Editing a nanobody against a ClpX-type ZB domain-containing protein

The starting design is a nanobody (VHH) of 113 residues that sits against a mostly helical face of its target, a ClpX-type ZB domain-containing protein from Bacillota. All structures and binding outcomes here come from computer predictions, and none has been measured.

Target sequence: MVCSCCGTKKGFLEIFYSVEGSREIKLCSDCQEVVEKLDRDVLGGEKELYDLHMIQLQKRAKNPSEAFLSWKTAHFPVE

Starting design: QVQLQESGGGLVQAGGSLRLSCAASGNSRDLYIMGWYRQAPGKEREFVAAIAITGVTDYADSVKGRFTISRDNAKNTVYLQMNSLKPEDTAVYYCASGLPDYWGQGTQVTVSS

Here is the predicted structure of the unmutated complex.
Amino acid sequence: MVCSCCGTKKGFLEIFYSVEGSREIKLCSDCQEVVEKLDRDVLGGEKELYDLHMIQLQKRAKNPSEAFLSWKTAHFPVE
Amino acid sequence: QVQLQESGGGLVQAGGSLRLSCAASGNSRDLYIMGWYRQAPGKEREFVAAIAITGVTDYADSVKGRFTISRDNAKNTVYLQMNSLKPEDTAVYYCASGLPDYWGQGTQVTVSS
């Protein structure tokens, strides 16, 4: 299975994580951790941490799927 | 649609400095995070630095302390100040935006020993 964010191919026994609002997106544990940090930043109103973790997500997104890019834009809108 | 145009590349001796510029146009949401990547011959493209519209930055370990990323939000322009350049910094430098979804055409930086 391939991570929807980083594109890393993992064995079938590896745990992949779904995201809210999409059944197509599966994330490896490392990419999911950054998504969880972003979710917490939103809940906590942590603007600087949000931007930092968004950059970290960008660094991890080496070969993202189109579904992931669309989901990320909708799930983490910027103003 | 996002358009990115790099400039400022060239030939410089080791220890020297260059400043790259990236003029951007497009939807402001797509320009929220902008950054620089580089690719040397025979290597994968690698992250160099990124900056959010708010000014938050991050750098690759290999350039931290030598390179500085900045942006002028009024001009939608991002800069990369490269100091203490080394031959291993030789690469095509690409401006990028989004995650990243959009890329410039690249500008060559060559550092001679």

Residues are numbered sequentially along each chain, without an antibody numbering scheme. From the binder's CDR1, Arg29 and Tyr32 lie against the target's loop residue Val78, Tyr32 also hydrogen bonds to Asp51, and Ile33 rests on Met54 and Ile55. CDR2 covers a helical stretch of the target from Glu48 to Lys59, with the binder's Thr54 hydrogen bonding to Asp51 and its Asp58 forming a salt bridge with Lys59. Framework residues Tyr37 and Phe47 meet the target's Gln58 and Lys59, while Leu99 of CDR3 nestles among target side chains including Phe68, Leu69 and Lys72.

Each variant is compared with the reference, meaning the best design up to that point. Every edit is in the binder.

Variant 1. What does p.Thr54Ser do in CDR2? Prediction: affinity is higher. Threonine both hydrogen bonds to the target's Asp51 and presses against it, whereas serine keeps only the hydrogen bond. The hydroxyl seems to be the useful part, and dropping the methyl group may ease the fit beside the carboxylate. This variant becomes the reference.

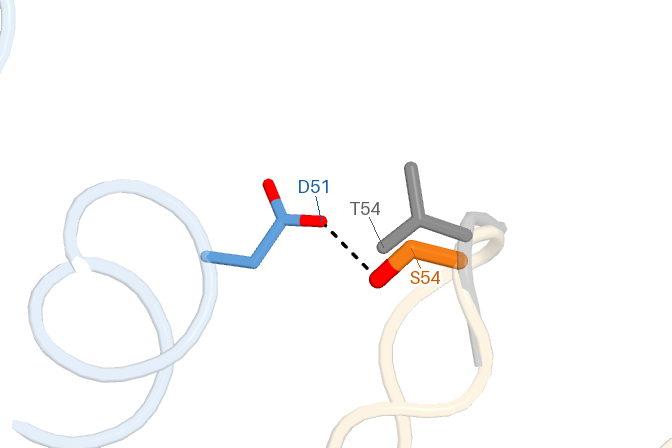
The p.Thr54Ser edit beside target Asp51, with the old side chain in gray, the new one in orange and the target in blue. Each close-up shows one of several predicted models, with close polar atoms joined by dashes; only those that persist from model to model count as bonds in the text.

Variant 2. How does the design respond to p.Ile51Leu, also in CDR2? Prediction: affinity is lower. Either side chain only grazes the target's Ile55, and the backbone of binder Gly98 gains a hydrogen bond to target Gln58. These contacts do not explain the decline, and Ile51 stays.

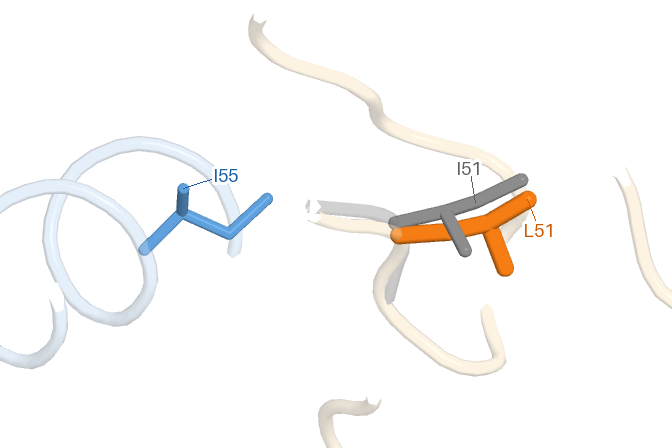
The p.Ile51Leu edit with target Ile55.

Variant 3. What follows from p.Pro100Ile in CDR3? Prediction: affinity is about the same. Proline lightly brushes the target's Gln58 and Ala61, while isoleucine settles against Pro64 instead. The new nonpolar contact brings no evident net benefit, so the reference keeps its proline.

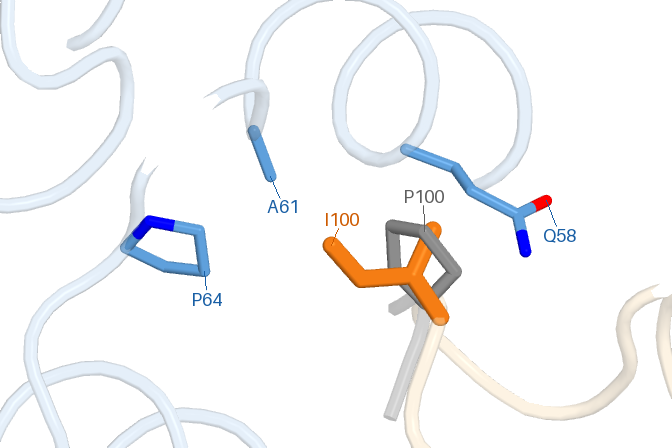
The p.Pro100Ile edit with target Gln58, Ala61 and Pro64.

Variant 4. What is the effect of p.Asp58Asn in CDR2? Prediction: affinity is far lower. Aspartate forms a salt bridge with the target's Lys59, and asparagine has a similar shape but no charge. The variant cannot be placed reliably on the target, so its contacts are unknown, but losing the charge pair is a plausible cause. Asp58 stays.

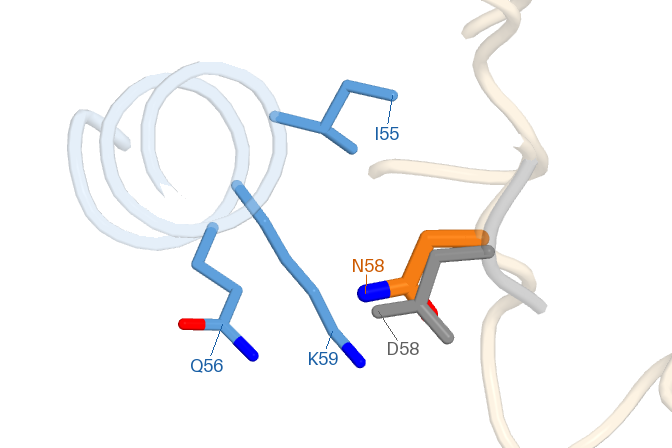
The p.Asp58Asn edit with target Ile55, Gln56 and Lys59.

Variant 5. How does p.Leu99Asn in CDR3 compare? Prediction: affinity rises. Leucine lies against the target's Leu57, Gln58, Phe68, Leu69 and Lys72. Asparagine gives up most of that packing but stays against Lys72, and it hydrogen bonds to Lys72, Thr73 and the backbone of Leu69. Elsewhere, binder Tyr37 regains its starting hydrogen bond to target Gln58, and the backbone of binder Tyr59 bonds to target Lys59.

Although this site looks hydrophobic, it offers polar partners that an amide can probably use better than a hydrocarbon can. The new reference carries Ser54 and Asn99.

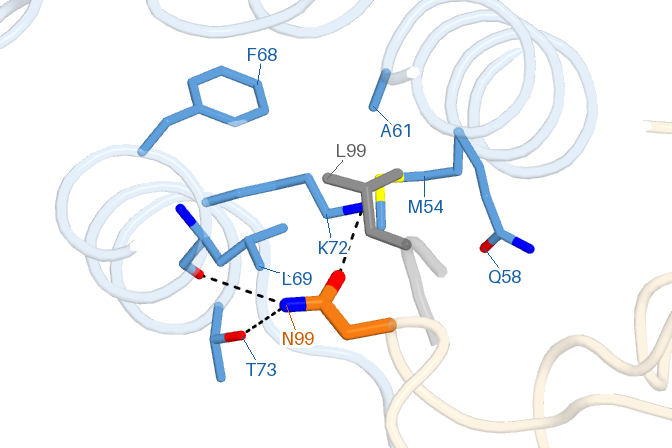
The p.Leu99Asn edit among target Gln58, Phe68, Leu69, Lys72 and Thr73.

Variant 6. What happens with p.Pro100Gly, next along CDR3? Prediction: affinity is lower. In the current reference, proline rests on the target's Gln58, which glycine hardly reaches. Three hydrogen bonds disappear: binder Tyr37 to target Gln58, the binder Tyr59 backbone to target Lys59, and binder Asn99 to the target Leu69 backbone.

In return, binder Gly98 bonds to target Gln58 through its backbone, and Asn99 leans on target Leu69. A more flexible loop may hold Asn99 less precisely. The edit is dropped.

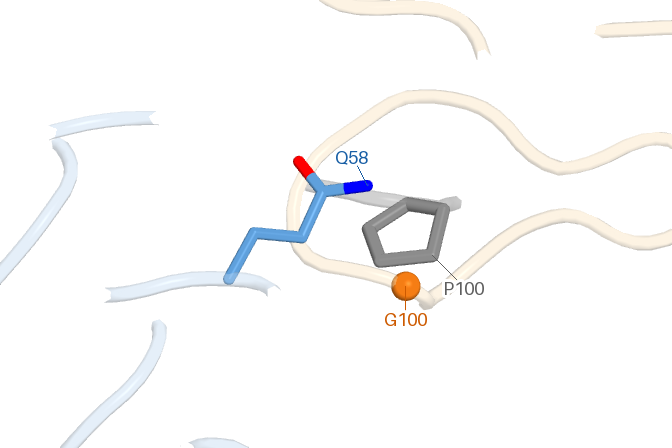
The p.Pro100Gly edit with target Gln58.

Variant 7. And p.Pro100Arg at the same position? Prediction: affinity falls below that of the reference. Arginine keeps the contact with target Gln58, reaches Lys62 and hydrogen bonds to the backbone of Lys59. The binder's Ile33, Asp58 and Gly98 also gain contacts, yet the same three hydrogen bonds are lost as with glycine. The additions apparently fail to make up for the disturbance, and proline stays.

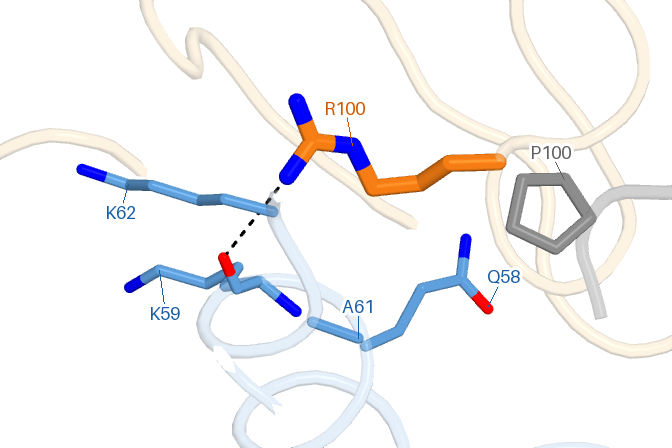
The p.Pro100Arg edit with target Gln58, Lys59, Ala61 and Lys62.

Variant 8. Where does p.Pro100Tyr leave the design? Prediction: it has lower affinity. The ring only skims the target's Gln58, Lys59 and Ala61, and despite a few gains elsewhere, the same three hydrogen bonds go again. That such different side chains share this pattern suggests that proline helps shape the loop around binder Asn99. Isoleucine was tolerated, but before Asn99 was present. The reference is unchanged.

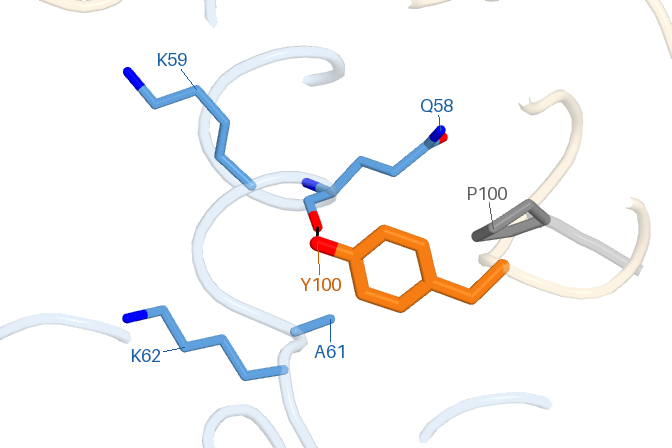
The p.Pro100Tyr edit with target Gln58, Lys59, Ala61 and Lys62.

Variant 9. What does p.Tyr32Ala do in CDR1? Prediction: the variant's affinity is lower. Tyrosine spans the target's Asp51 and Val78, hydrogen bonding to the aspartate, while alanine retains just a faint touch on Val78. Target Gln58 also trades its bond with binder Tyr37 for one with the Gly98 backbone. Both the ring and the hydroxyl plausibly contribute, though this edit cannot separate them. Tyr32 is kept.

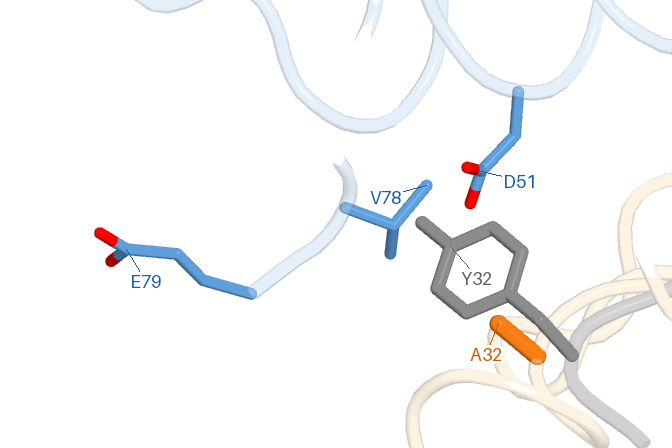
The p.Tyr32Ala edit with target Asp51, Val78 and Glu79.

Variant 10. How does p.Arg29Val, also in CDR1, turn out? Prediction: affinity drops a long way. In the reference, arginine makes only glancing contact with the target's Val78 and Glu79, and with valine no dependable model of the complex emerges. Such light contacts do not explain so large an effect. Attraction to the acidic Glu79 or an influence on loop shape is possible, but neither is established. Arg29 stays.

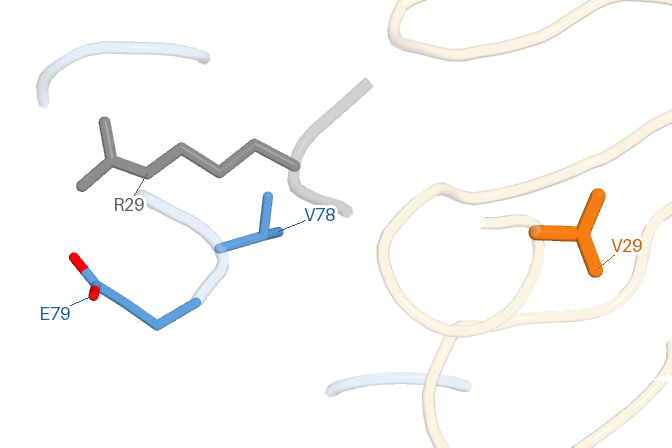
The p.Arg29Val edit near target Val78 and Glu79, with the variant laid onto the earlier design's pose.

Variant 11. What comes of p.Ile33Val in CDR1? Prediction: affinity is lower. Isoleucine covers the target's Met54 and Ile55, whereas the shorter valine loses Met54 and lies against Ile55 and Gln58. Binder Asn99 gains packing on target Leu69, but the three hydrogen bonds lost in variant 6 vanish here too. Isoleucine's extra carbon probably helps fill this hydrophobic patch and seat the binder, and it is retained.

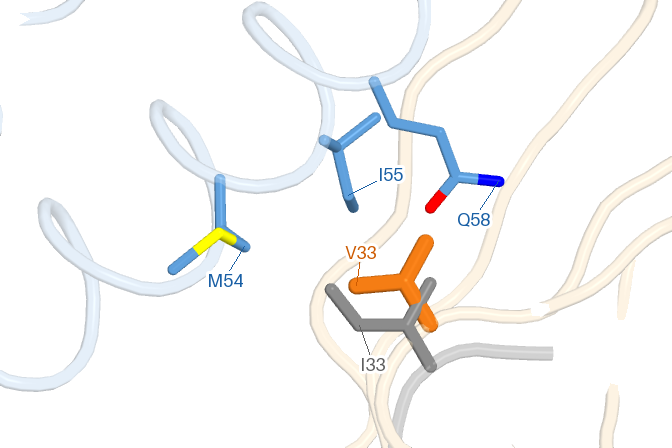
The p.Ile33Val edit with target Met54, Ile55 and Gln58.

Variant 12. What is the result of p.Ala52Tyr in CDR2? Prediction: much lower affinity. Alanine sits directly against the target's Asp51, and the tyrosine variant has no trustworthy bound arrangement. The likely reason is that a large ring cannot fit where a methyl group already meets the helix. Ala52 stays.

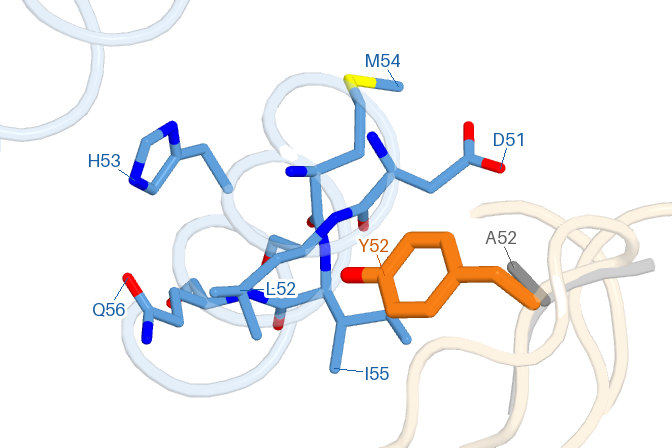
The p.Ala52Tyr edit beside the target stretch from Asp51 to Gln56, with the variant laid onto the earlier design's pose.

Variant 13. What does p.Asp58Asn do now that the reference contains Asn99? Prediction: affinity is again far lower. This time contacts can be read, and asparagine rests on the target's Ile55 with no salt bridge to Lys59. The same outcome in two backgrounds supports the inference that the negative charge matters. The reference keeps Asp58.

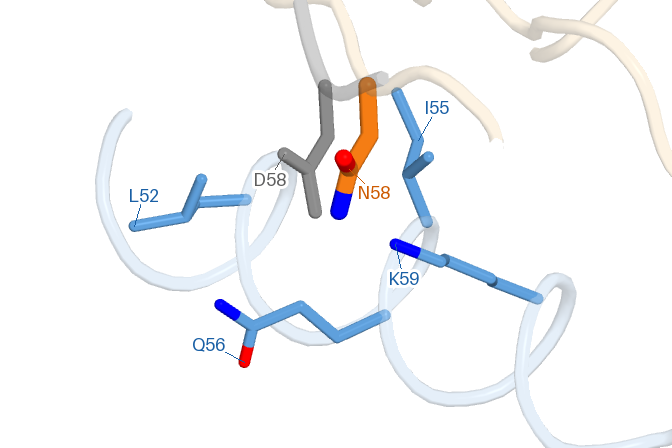
The p.Asp58Asn edit with target Leu52, Ile55, Gln56 and Lys59.

Variant 14. How does p.Asn99Gln fare in CDR3? Prediction: affinity is essentially unchanged. The longer amide keeps the hydrogen bond to target Thr73 and lies against Leu69 and Lys72, in place of bonding to them. Binder Asp58 gains contact with target Leu52, and binder Tyr37 loses its bond to target Gln58. Added packing may offset the missing hydrogen bonds. With no advantage to glutamine, Asn99 stays.

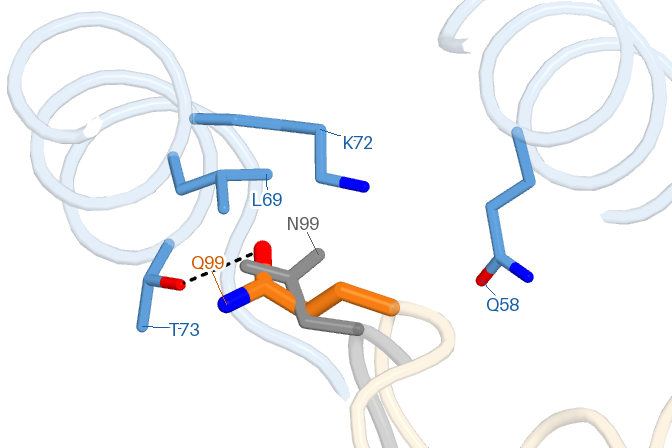
The p.Asn99Gln edit with target Gln58, Leu69, Lys72 and Thr73.

Variant 15. What happens with p.Thr57Ser in CDR2? Prediction: affinity is higher. Threonine and serine alike lie at the fringe of the target's Leu52 and Ile55, so the contacts leave the improvement unexplained. Ser57 joins Ser54 and Asn99 in the reference.

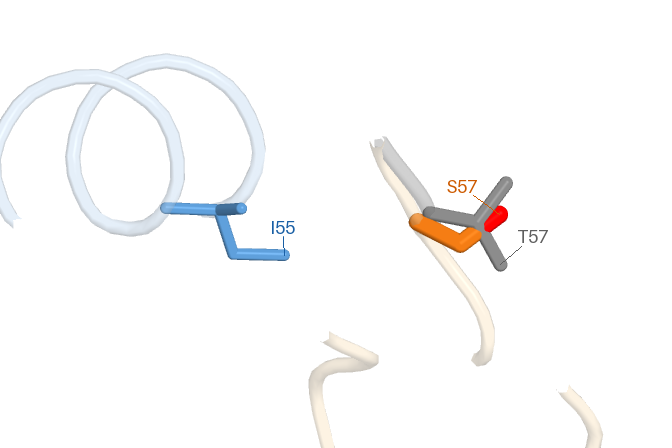
The p.Thr57Ser edit with target Ile55.

Variant 16. What does p.Asn99Val do in CDR3? Prediction: affinity is far lower. Valine lies against the target's Lys72 and keeps a hydrogen bond to it through the binder's backbone. It cannot make asparagine's side-chain bonds to Lys72, Thr73 and the Leu69 backbone, nor does it recover leucine's broad packing. This fits a site that prefers an amide to either nonpolar residue tried. The edit is rejected.

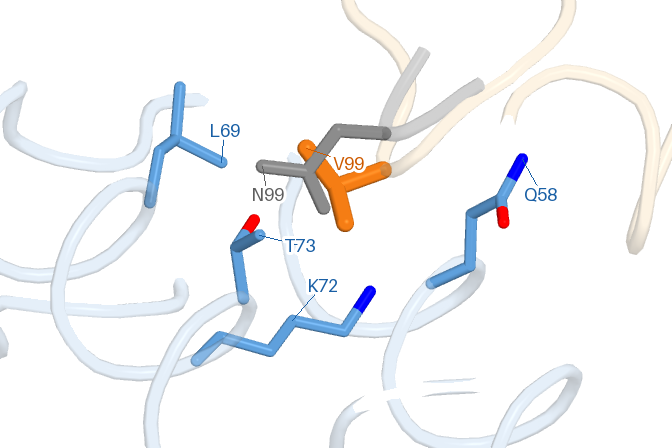
The p.Asn99Val edit with target Gln58, Leu69, Lys72 and Thr73.

The best design overall is variant 15, which carries p.Thr54Ser/p.Thr57Ser/p.Leu99Asn. Its predicted affinity is far higher than that of the starting design, and its interface is modelled with confidence.

Final design: QVQLQESGGGLVQAGGSLRLSCAASGNSRDLYIMGWYRQAPGKEREFVAAIAISGVSDYADSVKGRFTISRDNAKNTVYLQMNSLKPEDTAVYYCASGNPDYWGQGTQVTVSS

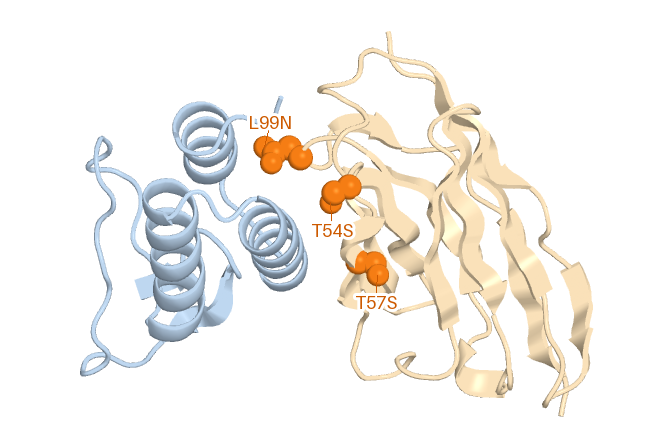
The whole final complex, with the target in pale blue, the binder in pale orange and the side chains that differ from the start as orange spheres.

What does this target want from a binder? Around the target's Asp51, the predictions favor a tyrosine at binder position 32, a small residue at 52 and a serine hydroxyl at 54. The hydrophobic patch of target Met54 and Ile55 suits isoleucine at binder position 33. Target Lys59 calls for a negative charge at binder position 58, and in the final model it also pairs with framework Asp61. The site formed by target Leu69, Lys72 and Thr73 favors an amide at binder position 99, with proline beside it at 100.

The predictions also favor Arg29, Ile51 and Ser57 in the binder, for reasons the contacts do not reveal. Binder Tyr37, Phe47, Ala50 and Val56 line the interface but are untested. The changes to avoid most are neutralizing Asp58, putting a bulky ring at 52 and placing valine at 29 or 99. Shortening Tyr32 or Ile33, or replacing Pro100 with glycine, arginine or tyrosine, also lowers predicted affinity, even when new contacts appear.